# A nanobody against a BlaI/MecI/CopY family regulator

A glutamate stands out among the alanines and leucines of one helix in the target, a BlaI/MecI/CopY family transcriptional regulator from Paludisphaera soli. All structures and binding effects described here were computed, and none was measured.

Target sequence: MSTATEAPPSPPTARQLEILAFLVAYRDANGVLPTVREIGEALAIKSPNGVMCHLKALAKKGLLKRPRDGRSRSWVPVTICREVGCCPTCGRPRETETAVTE

Starting nanobody: QVQLQESGGGLVQAGGSLRLSCAASGSTSSIFVMGWYRQAPGKQRELVAVITSGGTNYADSVKGRFTISRDNAKNTVYLQMDSLRPEDTAVYYCNALTESNLDRAYWGQGTQVTVSS

Co-folded model of the target and the binder:
């Protein structure tokens, strides 16, 4: 019997997993997170409110950090913050280490 | 650890078809999402299609022309590309995310698709 001190929220829906995967892959490939509009276009979600509802649900599930007011490209997967660090003030991940050793 | 190998790229005339394959090997049981991205020279890598156990999704630019599918027994995803246009010319990359590694994607090395007019 496990304690419920940090009981995980319900798992993401299939749609939410698609969005999470896109955020991770887009940033990994392009060095920046996508905007809400880019998410909607990439995943054929016509309503920005529909995208926002999914992003908020992922944040409630502890998988994204919510953005500061008015900033684009600010929905950050929590695991990216763990891996590369995120700004404590703005919440954006460190730039990829593009000053790369190779 | 997951390794991805793309195949099926090549040169094709506009209006033609190609089928790309992406075979996953290694610790494939933890893969929960696979997808195809593409990158033309000087452009950002963009999503083309994504597949999970719950369904598929496509970029607007390829909807109705491209189909992603999965062979669960082979841990292979396919991208059927029909009605190809010169603007589909790009290197196509397969990717995967695992439940244990949500902070980064695994990527293949890419396969070139060139659509001539």
């Amino acid at each position: 019997m496990s304690t419920a001190t940090e009981a995980p929220p319900s798992p993401p829906t299939a749609r939410q997993l698609e969005i999470l995967a896109f955020l991770v892959a887009y940033r990994d490939a392009n060095g920046v997170l996508p905007t809400v509009r880019e998410i909607g276009e990439a995943l054929a979600i016509k309503s920005p409110n529909g995208v926002m509802c999914h992003l908020k649900a992922l944040a409630k599930k502890g998988l994204l950090k919510r953005p500061r007011d008015g900033r684009s490209r600010s929905w950050v997967p929590v695991t990216i913050c763990r891996e590369v660090g995120c700004c404590p003030t703005c919440g954006r991940p460190r730039e990829t280490e593009t000053a790369v050793t190779e | 650890q997951v390794q991805l190998q793309e195949s099926g790229g090549g040169l094709v005339q506009a209006g033609g078809s190609l089928r790309l394959s992406c075979a996953a090997s290694g610790s494939t049981s933890s893969i929960f999402v696979m997808g195809w991205y593409r990158q033309a020279p000087g452009k950002q890598r963009e999503l083309v299609a994504v597949i999970t156990s719950g369904g598929t999704n496509y970029a607007d630019s390829v909807k109705g022309r491209f189909t992603i599918s999965r062979d669960n027994a082979k841990n292979t995803v396919y991208l059927q590309m029909d009605s190809l246009r010169p603007e589909d010319t790009a290197v196509y990359y397969c990717n995967a995310l695992t439940e244990s590694n949500l902070d980064r994607a695994y990527w293949g090395q890419g396969t070139q698709v060139t659509v001539s007019s």

Numbering runs sequentially along each chain, without an antibody scheme. The glutamate, target E18, met V50 and N57 of the binder's CDR2. Binder framework residues Y37, L47 and W107 covered target F22, A25 and A29, while CDR3 reached target V24 and T79. All substitutions were in the binder, each variant being built on the running best.

## F32Y and L102I

F32Y with L102I performed about as well in silico as the starting design, which remained the running best. In CDR1, tyrosine lay against target L17 as phenylalanine had. In CDR3, isoleucine still touched target T79 but lost the backbone hydrogen bond to it, at no evident net cost.

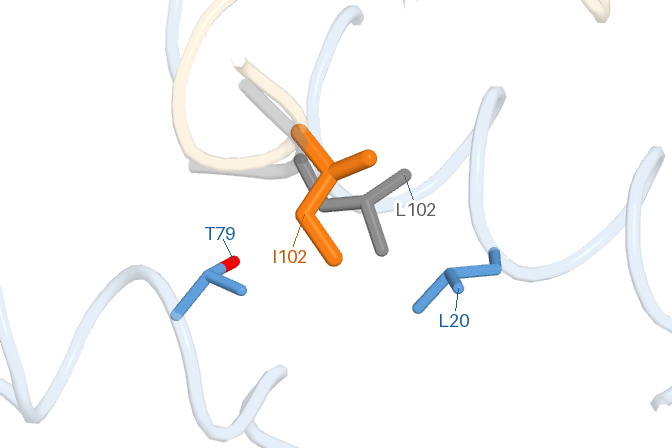
L102I is shown with target L20 and T79, with the old side chain gray, the new one orange and target residues blue. Each close-up shows one of several predicted models, with close polar atoms joined by dashes; a bond that most other predictions lack is treated as absent in the text.

## V33I

V33I made no appreciable difference in silico and was set aside. The extra carbon let this CDR1 residue reach target E18 as well as A21, but more contact did not bring a better prediction.

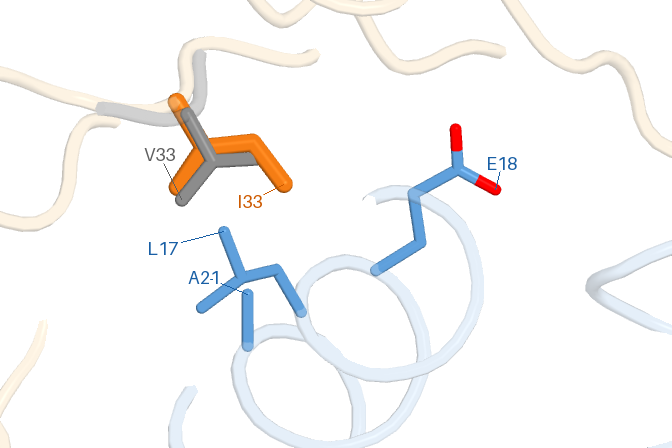
V33I is shown with target L17, E18 and A21.

## N57Y and R104H

The variant carrying N57Y and R104H underperformed badly in silico. N57 had hydrogen-bonded to target E18 and the backbone of target L43, while R104 in CDR3 only grazed target V24. The variant could not be placed reliably on the target. Losing the compact polar residue is a plausible cause, though the substitutions were not separated.

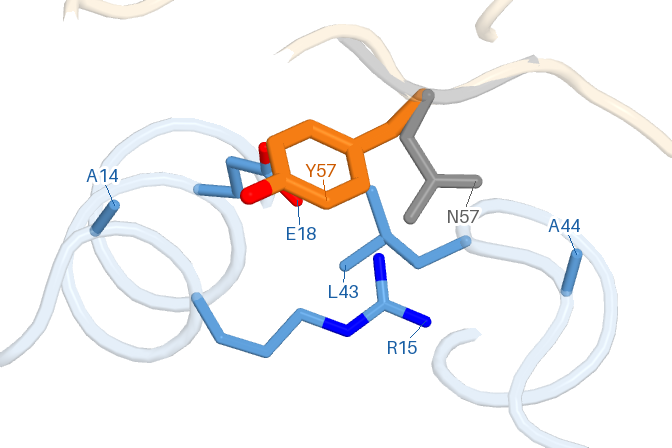
N57Y is shown with target A14, R15, E18, L43 and A44, with the variant laid onto the earlier design's pose.

## A105V

A105V outperformed the starting design in silico and became the running best. Alanine at this CDR3 position had rested on target A25, whereas valine reached target D28, a helical turn further along. Binder L102 lost its contacts with target T79, and binder D103 no longer sat close to the like-charged target E83. Better filling or reduced repulsion could explain the gain.

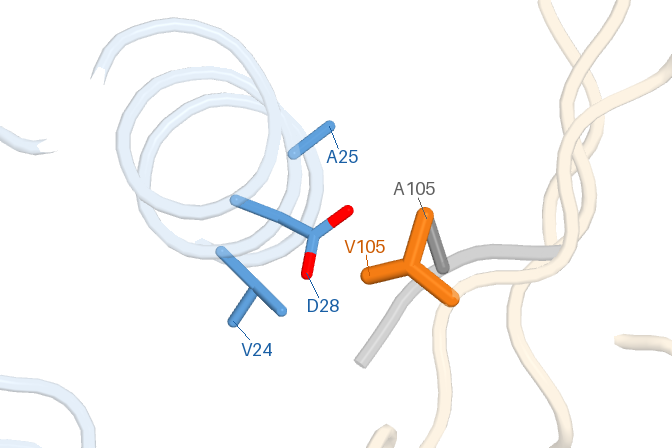
A105V is shown with target V24, A25 and D28.

## V33N and T52Q

With V33N and T52Q, performance in silico stayed level, and neither was kept. Asparagine largely gave up valine's contact with target A21. In CDR2, the longer glutamine lay against target E18 and hydrogen-bonded to the backbone of target A14, both of which threonine had only brushed. Binder N57 traded its bond to target E18 for one to the backbone of target A42, so gains and losses may have cancelled.

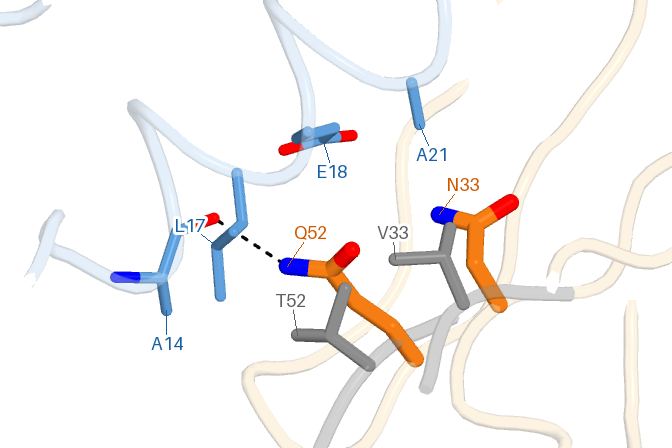
T52Q and V33N are shown with target A14, L17, E18 and A21.

## N101W and D103P

Together, N101W and D103P outperformed the running best by a wide margin in silico, and both were carried forward. N101 had hardly touched the target, but tryptophan spread across target P9, S10, P11, P12 and L63. Proline kept the backbone hydrogen bond to target T79 and added contact with target L20, while binder L102 moved from that leucine to target T79 and R82.

Aromatic rings pack well against prolines, and a proline can stiffen a loop such as CDR3. Either effect could have contributed.

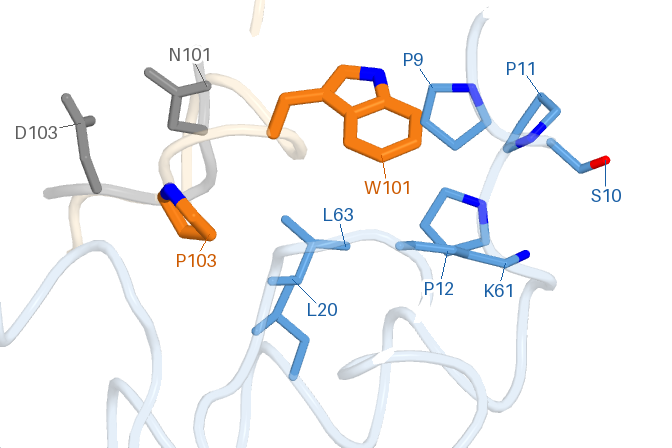
N101W and D103P are shown with target P9, S10, P11, P12, L20, K61 and L63.

## L102S and V105D

L102S with V105D underperformed severely in silico. Serine lost leucine's hold on target T79 and R82. Valine had by now been spanning target V24, A25 and D28, whereas aspartate packed only against V24 and brought its negative charge near D28. Lost packing and repulsion probably both mattered.

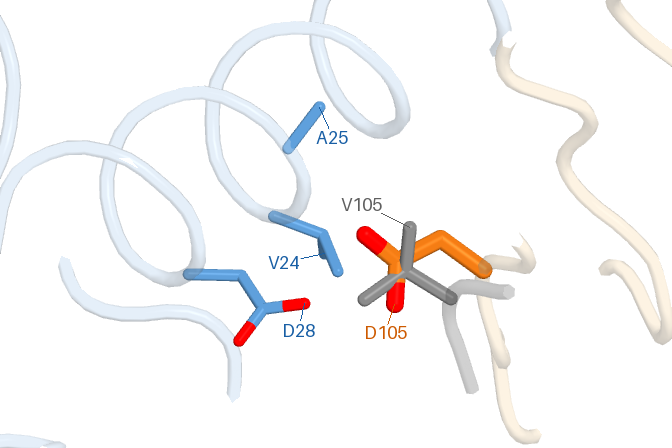
V105D is shown with target V24, A25 and D28.

## V105Y

On its own, V105Y underperformed the running best heavily in silico. Where valine had fitted against target V24, A25 and D28, tyrosine left the model without a dependable binding pose. The ring was probably too large for a position so close to the helix.

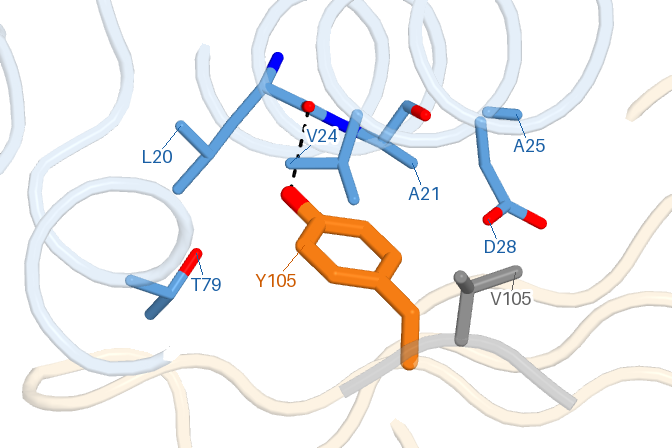
V105Y is shown with target L20, A21, V24, A25, D28 and T79.

## G55F and V105G

A large drop in silico followed G55F with V105G. In CDR2, phenylalanine reached target A14, where glycine had only skimmed target E18. At 105, glycine retained just a trace of contact with target V24, and binder L102 and W107 came away from target T79 and A29, respectively. Removing the valine side chain may have loosened the surrounding interface.

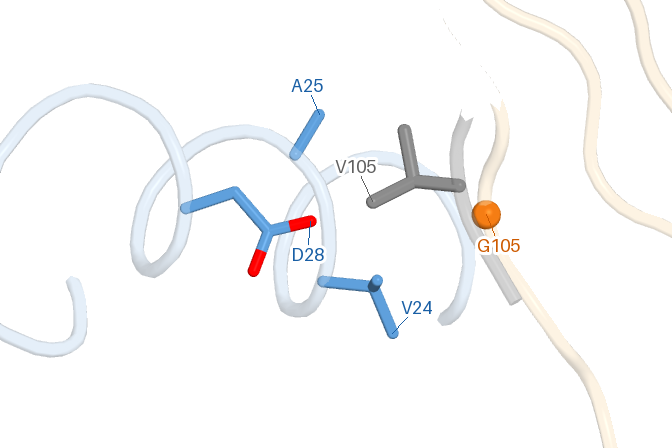
V105G is shown with target V24, A25 and D28.

## G55L, Y58L and V105S

The combination of G55L, Y58L and V105S also underperformed greatly in silico. L55 met target A14, while L58 in CDR2 lost tyrosine's faint contact with target A42 and A44. Serine replaced valine's packing with a hydrogen bond to target D28. Such a bond competes with water and may have been a poor trade, although the other substitutions could share the blame.

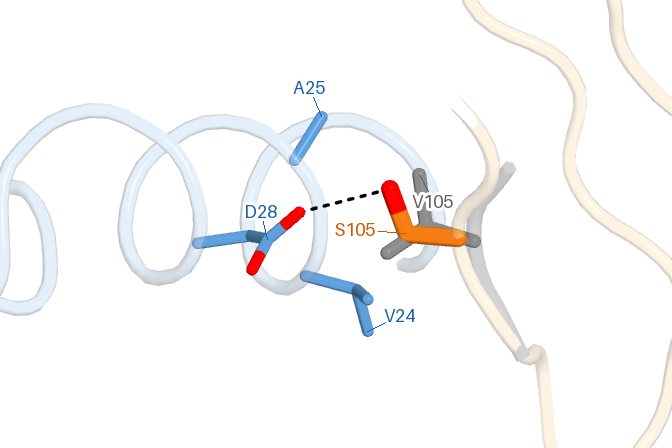
V105S is shown with target V24, A25 and D28.

## P103I and V105L

P103I with V105L fell far short of the running best in silico. Isoleucine touched target L20 and L63 but lost proline's packing and backbone bond at target T79. Leucine kept target V24 and A25 but not D28, and binder W101 left target P12 and L63. Both new residues were hydrophobic, which suggests that shape mattered too.

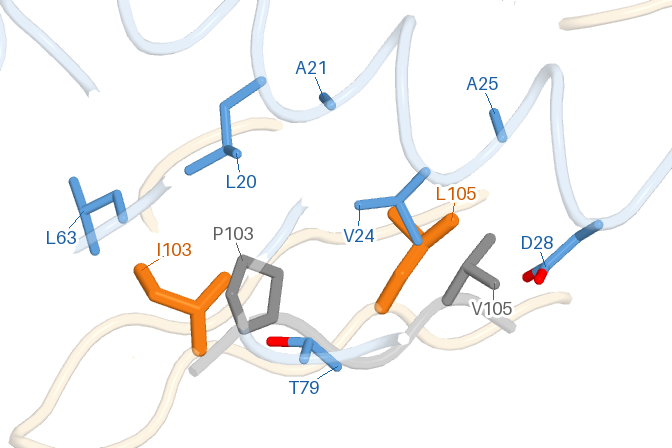
P103I and V105L are shown with target L20, A21, V24, A25, D28, L63 and T79.

## F32V and N57G

F32V and N57G together underperformed in silico. Valine no longer held target L17, and glycine gave up asparagine's hydrogen bonds to target E18 and L43. Binder L97, V105 and W107 also lost contacts, suggesting that the effects spread well beyond the two shortened side chains.

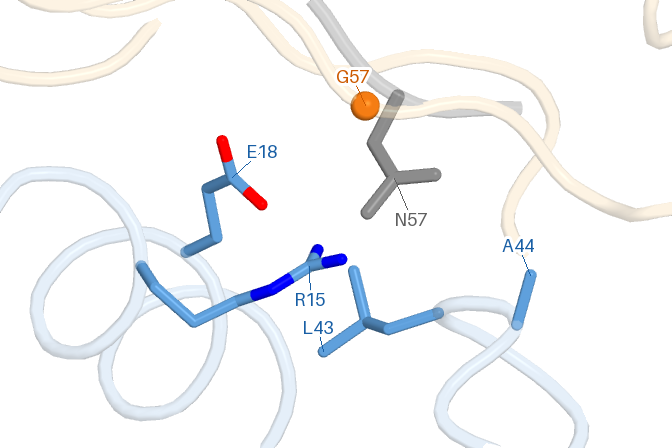
N57G is shown with target R15, E18, L43 and A44.

## V33I, G55S and S100Y

The variant with V33I, G55S and S100Y outperformed the running best in silico and replaced it. I33 again touched target E18 and A21, and the hydroxyl gained at 55 allowed a hydrogen bond to target E18. In CDR3, tyrosine packed against target P12 and L17, where serine had made only glancing contacts, while binder W101 left target P12 and L63. V33I alone had been neutral earlier, so the other substitutions are likelier sources of the gain, though neither was isolated.

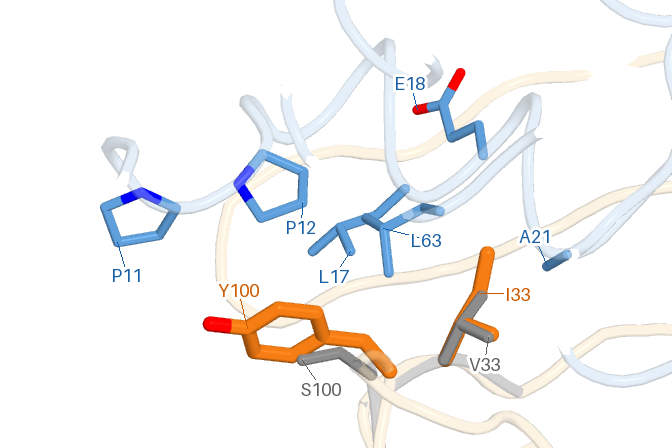
S100Y and V33I are shown with target P11, P12, L17, E18, A21 and L63.

## F32D

F32D underperformed the new running best in silico. Aspartate still touched target L17, but a carboxylate is a poorer partner for leucine than a phenyl ring. Binder I33 and T52 gained contact with that leucine as binder Y100 lost it, and binder L102 left target T79. Charge on this hydrophobic patch may have unsettled the packing.

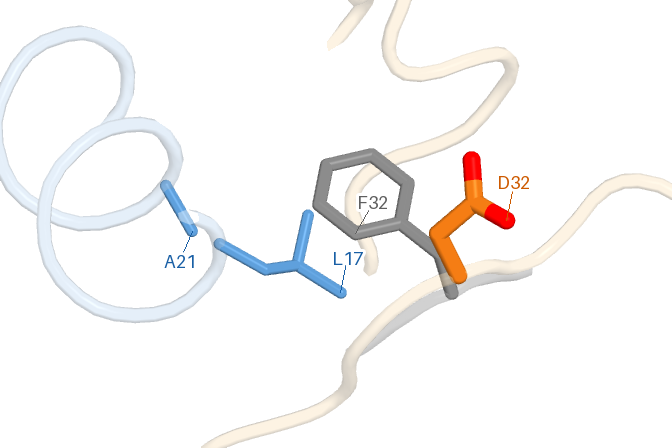
F32D is shown with target L17 and A21.

## F32V and N57F

Pairing F32V with N57F gave a variant that underperformed sharply in silico. This time valine kept contact with target L17. F57 lay against target R15, L43 and A44, but its ring could not replace the hydrogen bonds to target E18 and L43. Framework residues Y37 and Q44 also lost contacts, perhaps because the bulkier residue shifted the binder.

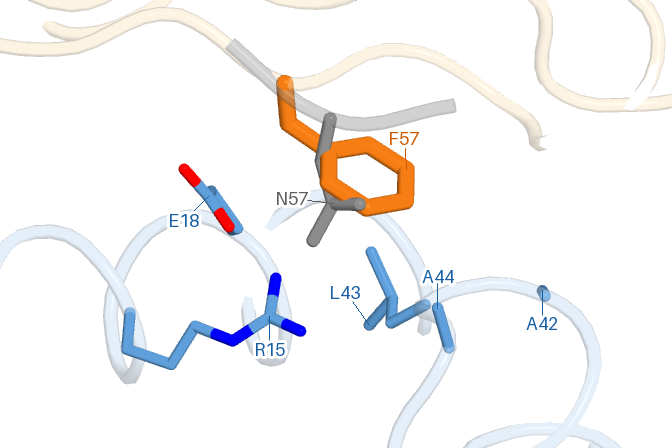
N57F is shown with target R15, E18, A42, L43 and A44.

## F32Y and P103H

In silico, F32Y with P103H underperformed the running best. Tyrosine preserved the contact with target L17. Histidine hydrogen-bonded to target T79, but proline's backbone bond and its contact with target L20 were gone, and binder L102 lost target T79 and R82. Since F32Y had appeared in a neutral variant, P103H is the likelier cause.

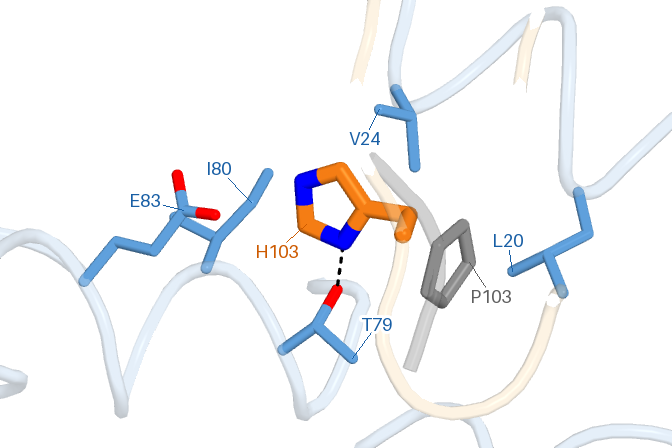
P103H is shown with target L20, V24, T79, I80 and E83.

## V105F

The single substitution V105F underperformed by a large margin in silico. Phenylalanine touched target V24 and D28 but lost A25, and binder Y37, P103 and W107 each lost a packing partner. Binder W101 regained contacts without rescuing the result. As with tyrosine, the ring seems to have been too bulky.

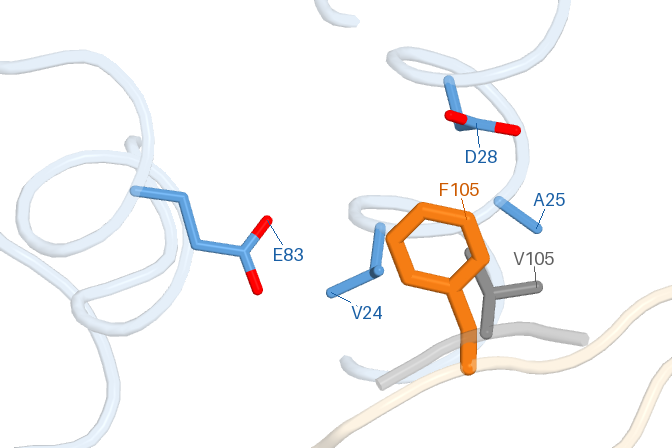
V105F is shown with target V24, A25, D28 and E83.

## N57D, Y100I and L102F

N57D, Y100I and L102F roughly matched the running best in silico and were not adopted. Aspartate exchanged asparagine's hydrogen bonds for a salt bridge with target R15, which may have offset its closeness to the like-charged target E18. I100 covered target P12 and L17 as tyrosine had, and F102 kept target R82 but lost T79. Binder W101 also gained contact with the target's prolines.

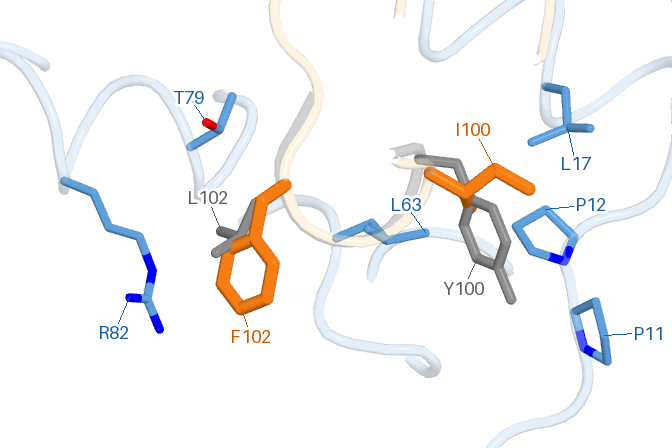
Y100I and L102F are shown with target P11, P12, L17, L63, T79 and R82.

## I33R and Y58R

I33R with Y58R strongly underperformed in silico. The binder adopted a different pose, with R33 against target L17 instead of target E18 and A21, and R58 without even tyrosine's light contacts. Neither arginine formed a salt bridge, and the changed pose makes the loss hard to assign.

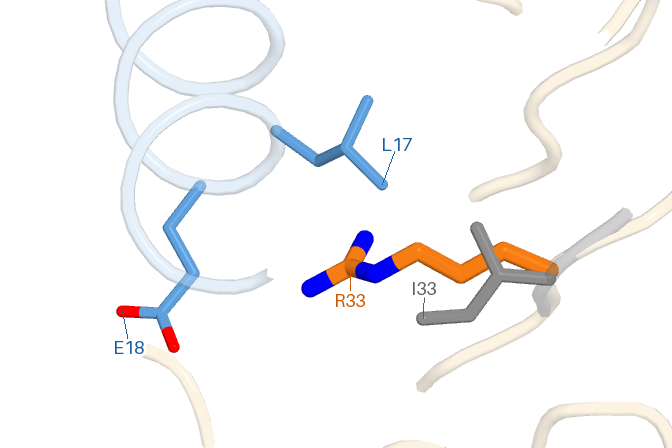
I33R is shown with target L17 and E18, with the old binder laid onto the new pose.

## The resulting design

The best design overall carried V33I, G55S, S100Y, N101W, D103P and A105V. It far outperformed the starting nanobody in silico, and its interface was predicted with confidence.

Its sequence: QVQLQESGGGLVQAGGSLRLSCAASGSTSSIFIMGWYRQAPGKQRELVAVITSGSTNYADSVKGRFTISRDNAKNTVYLQMDSLRPEDTAVYYCNALTEYWLPRVYWGQGTQVTVSS

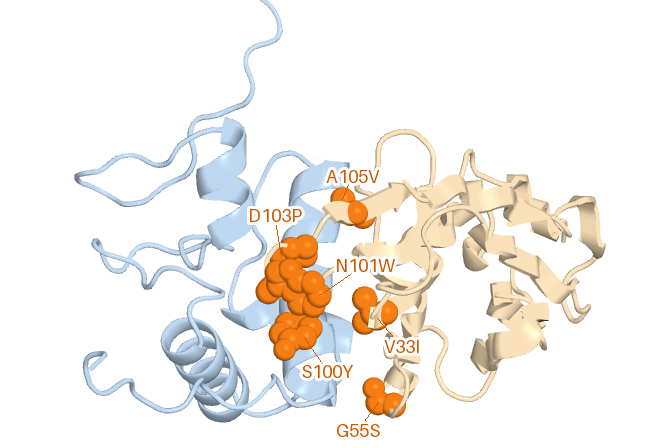
The whole final complex is shown with the target pale blue, the binder pale orange and side chains that differ from the start as orange spheres.

## What this target wants from a binder

The predictions favored close, mostly nonpolar packing along the target helix from L17 to A29. Binder Y37, Q44, R45, L47, V50, L97 and W107 formed much of the interface, though none was varied. The clearest preference was for valine at binder 105, facing target V24, A25 and D28. Alanine did less well, aromatic rings did far worse, and so did variants containing glycine, serine, aspartate or leucine there.

Elsewhere in CDR3, the predictions favored proline at 103 against target L20, V24 and T79, with sizeable hydrophobic residues at 100, for target P12 and L17, and at 102, near target R82. W101 arrived with the largest gain, but its own role was uncertain, as its contacts did not persist in the best design. In CDR1, they favored an aromatic residue at 32 over target L17, while 33 accepted valine, isoleucine or asparagine.

Around target E18, the predictions favored small polar side chains: serine at binder 55 and asparagine at 57, with aspartate at 57 tolerated in one combination. They argued against aspartate at 32 and, less directly, against glycine or aromatic rings at 57 and the pair of arginines at 33 and 58.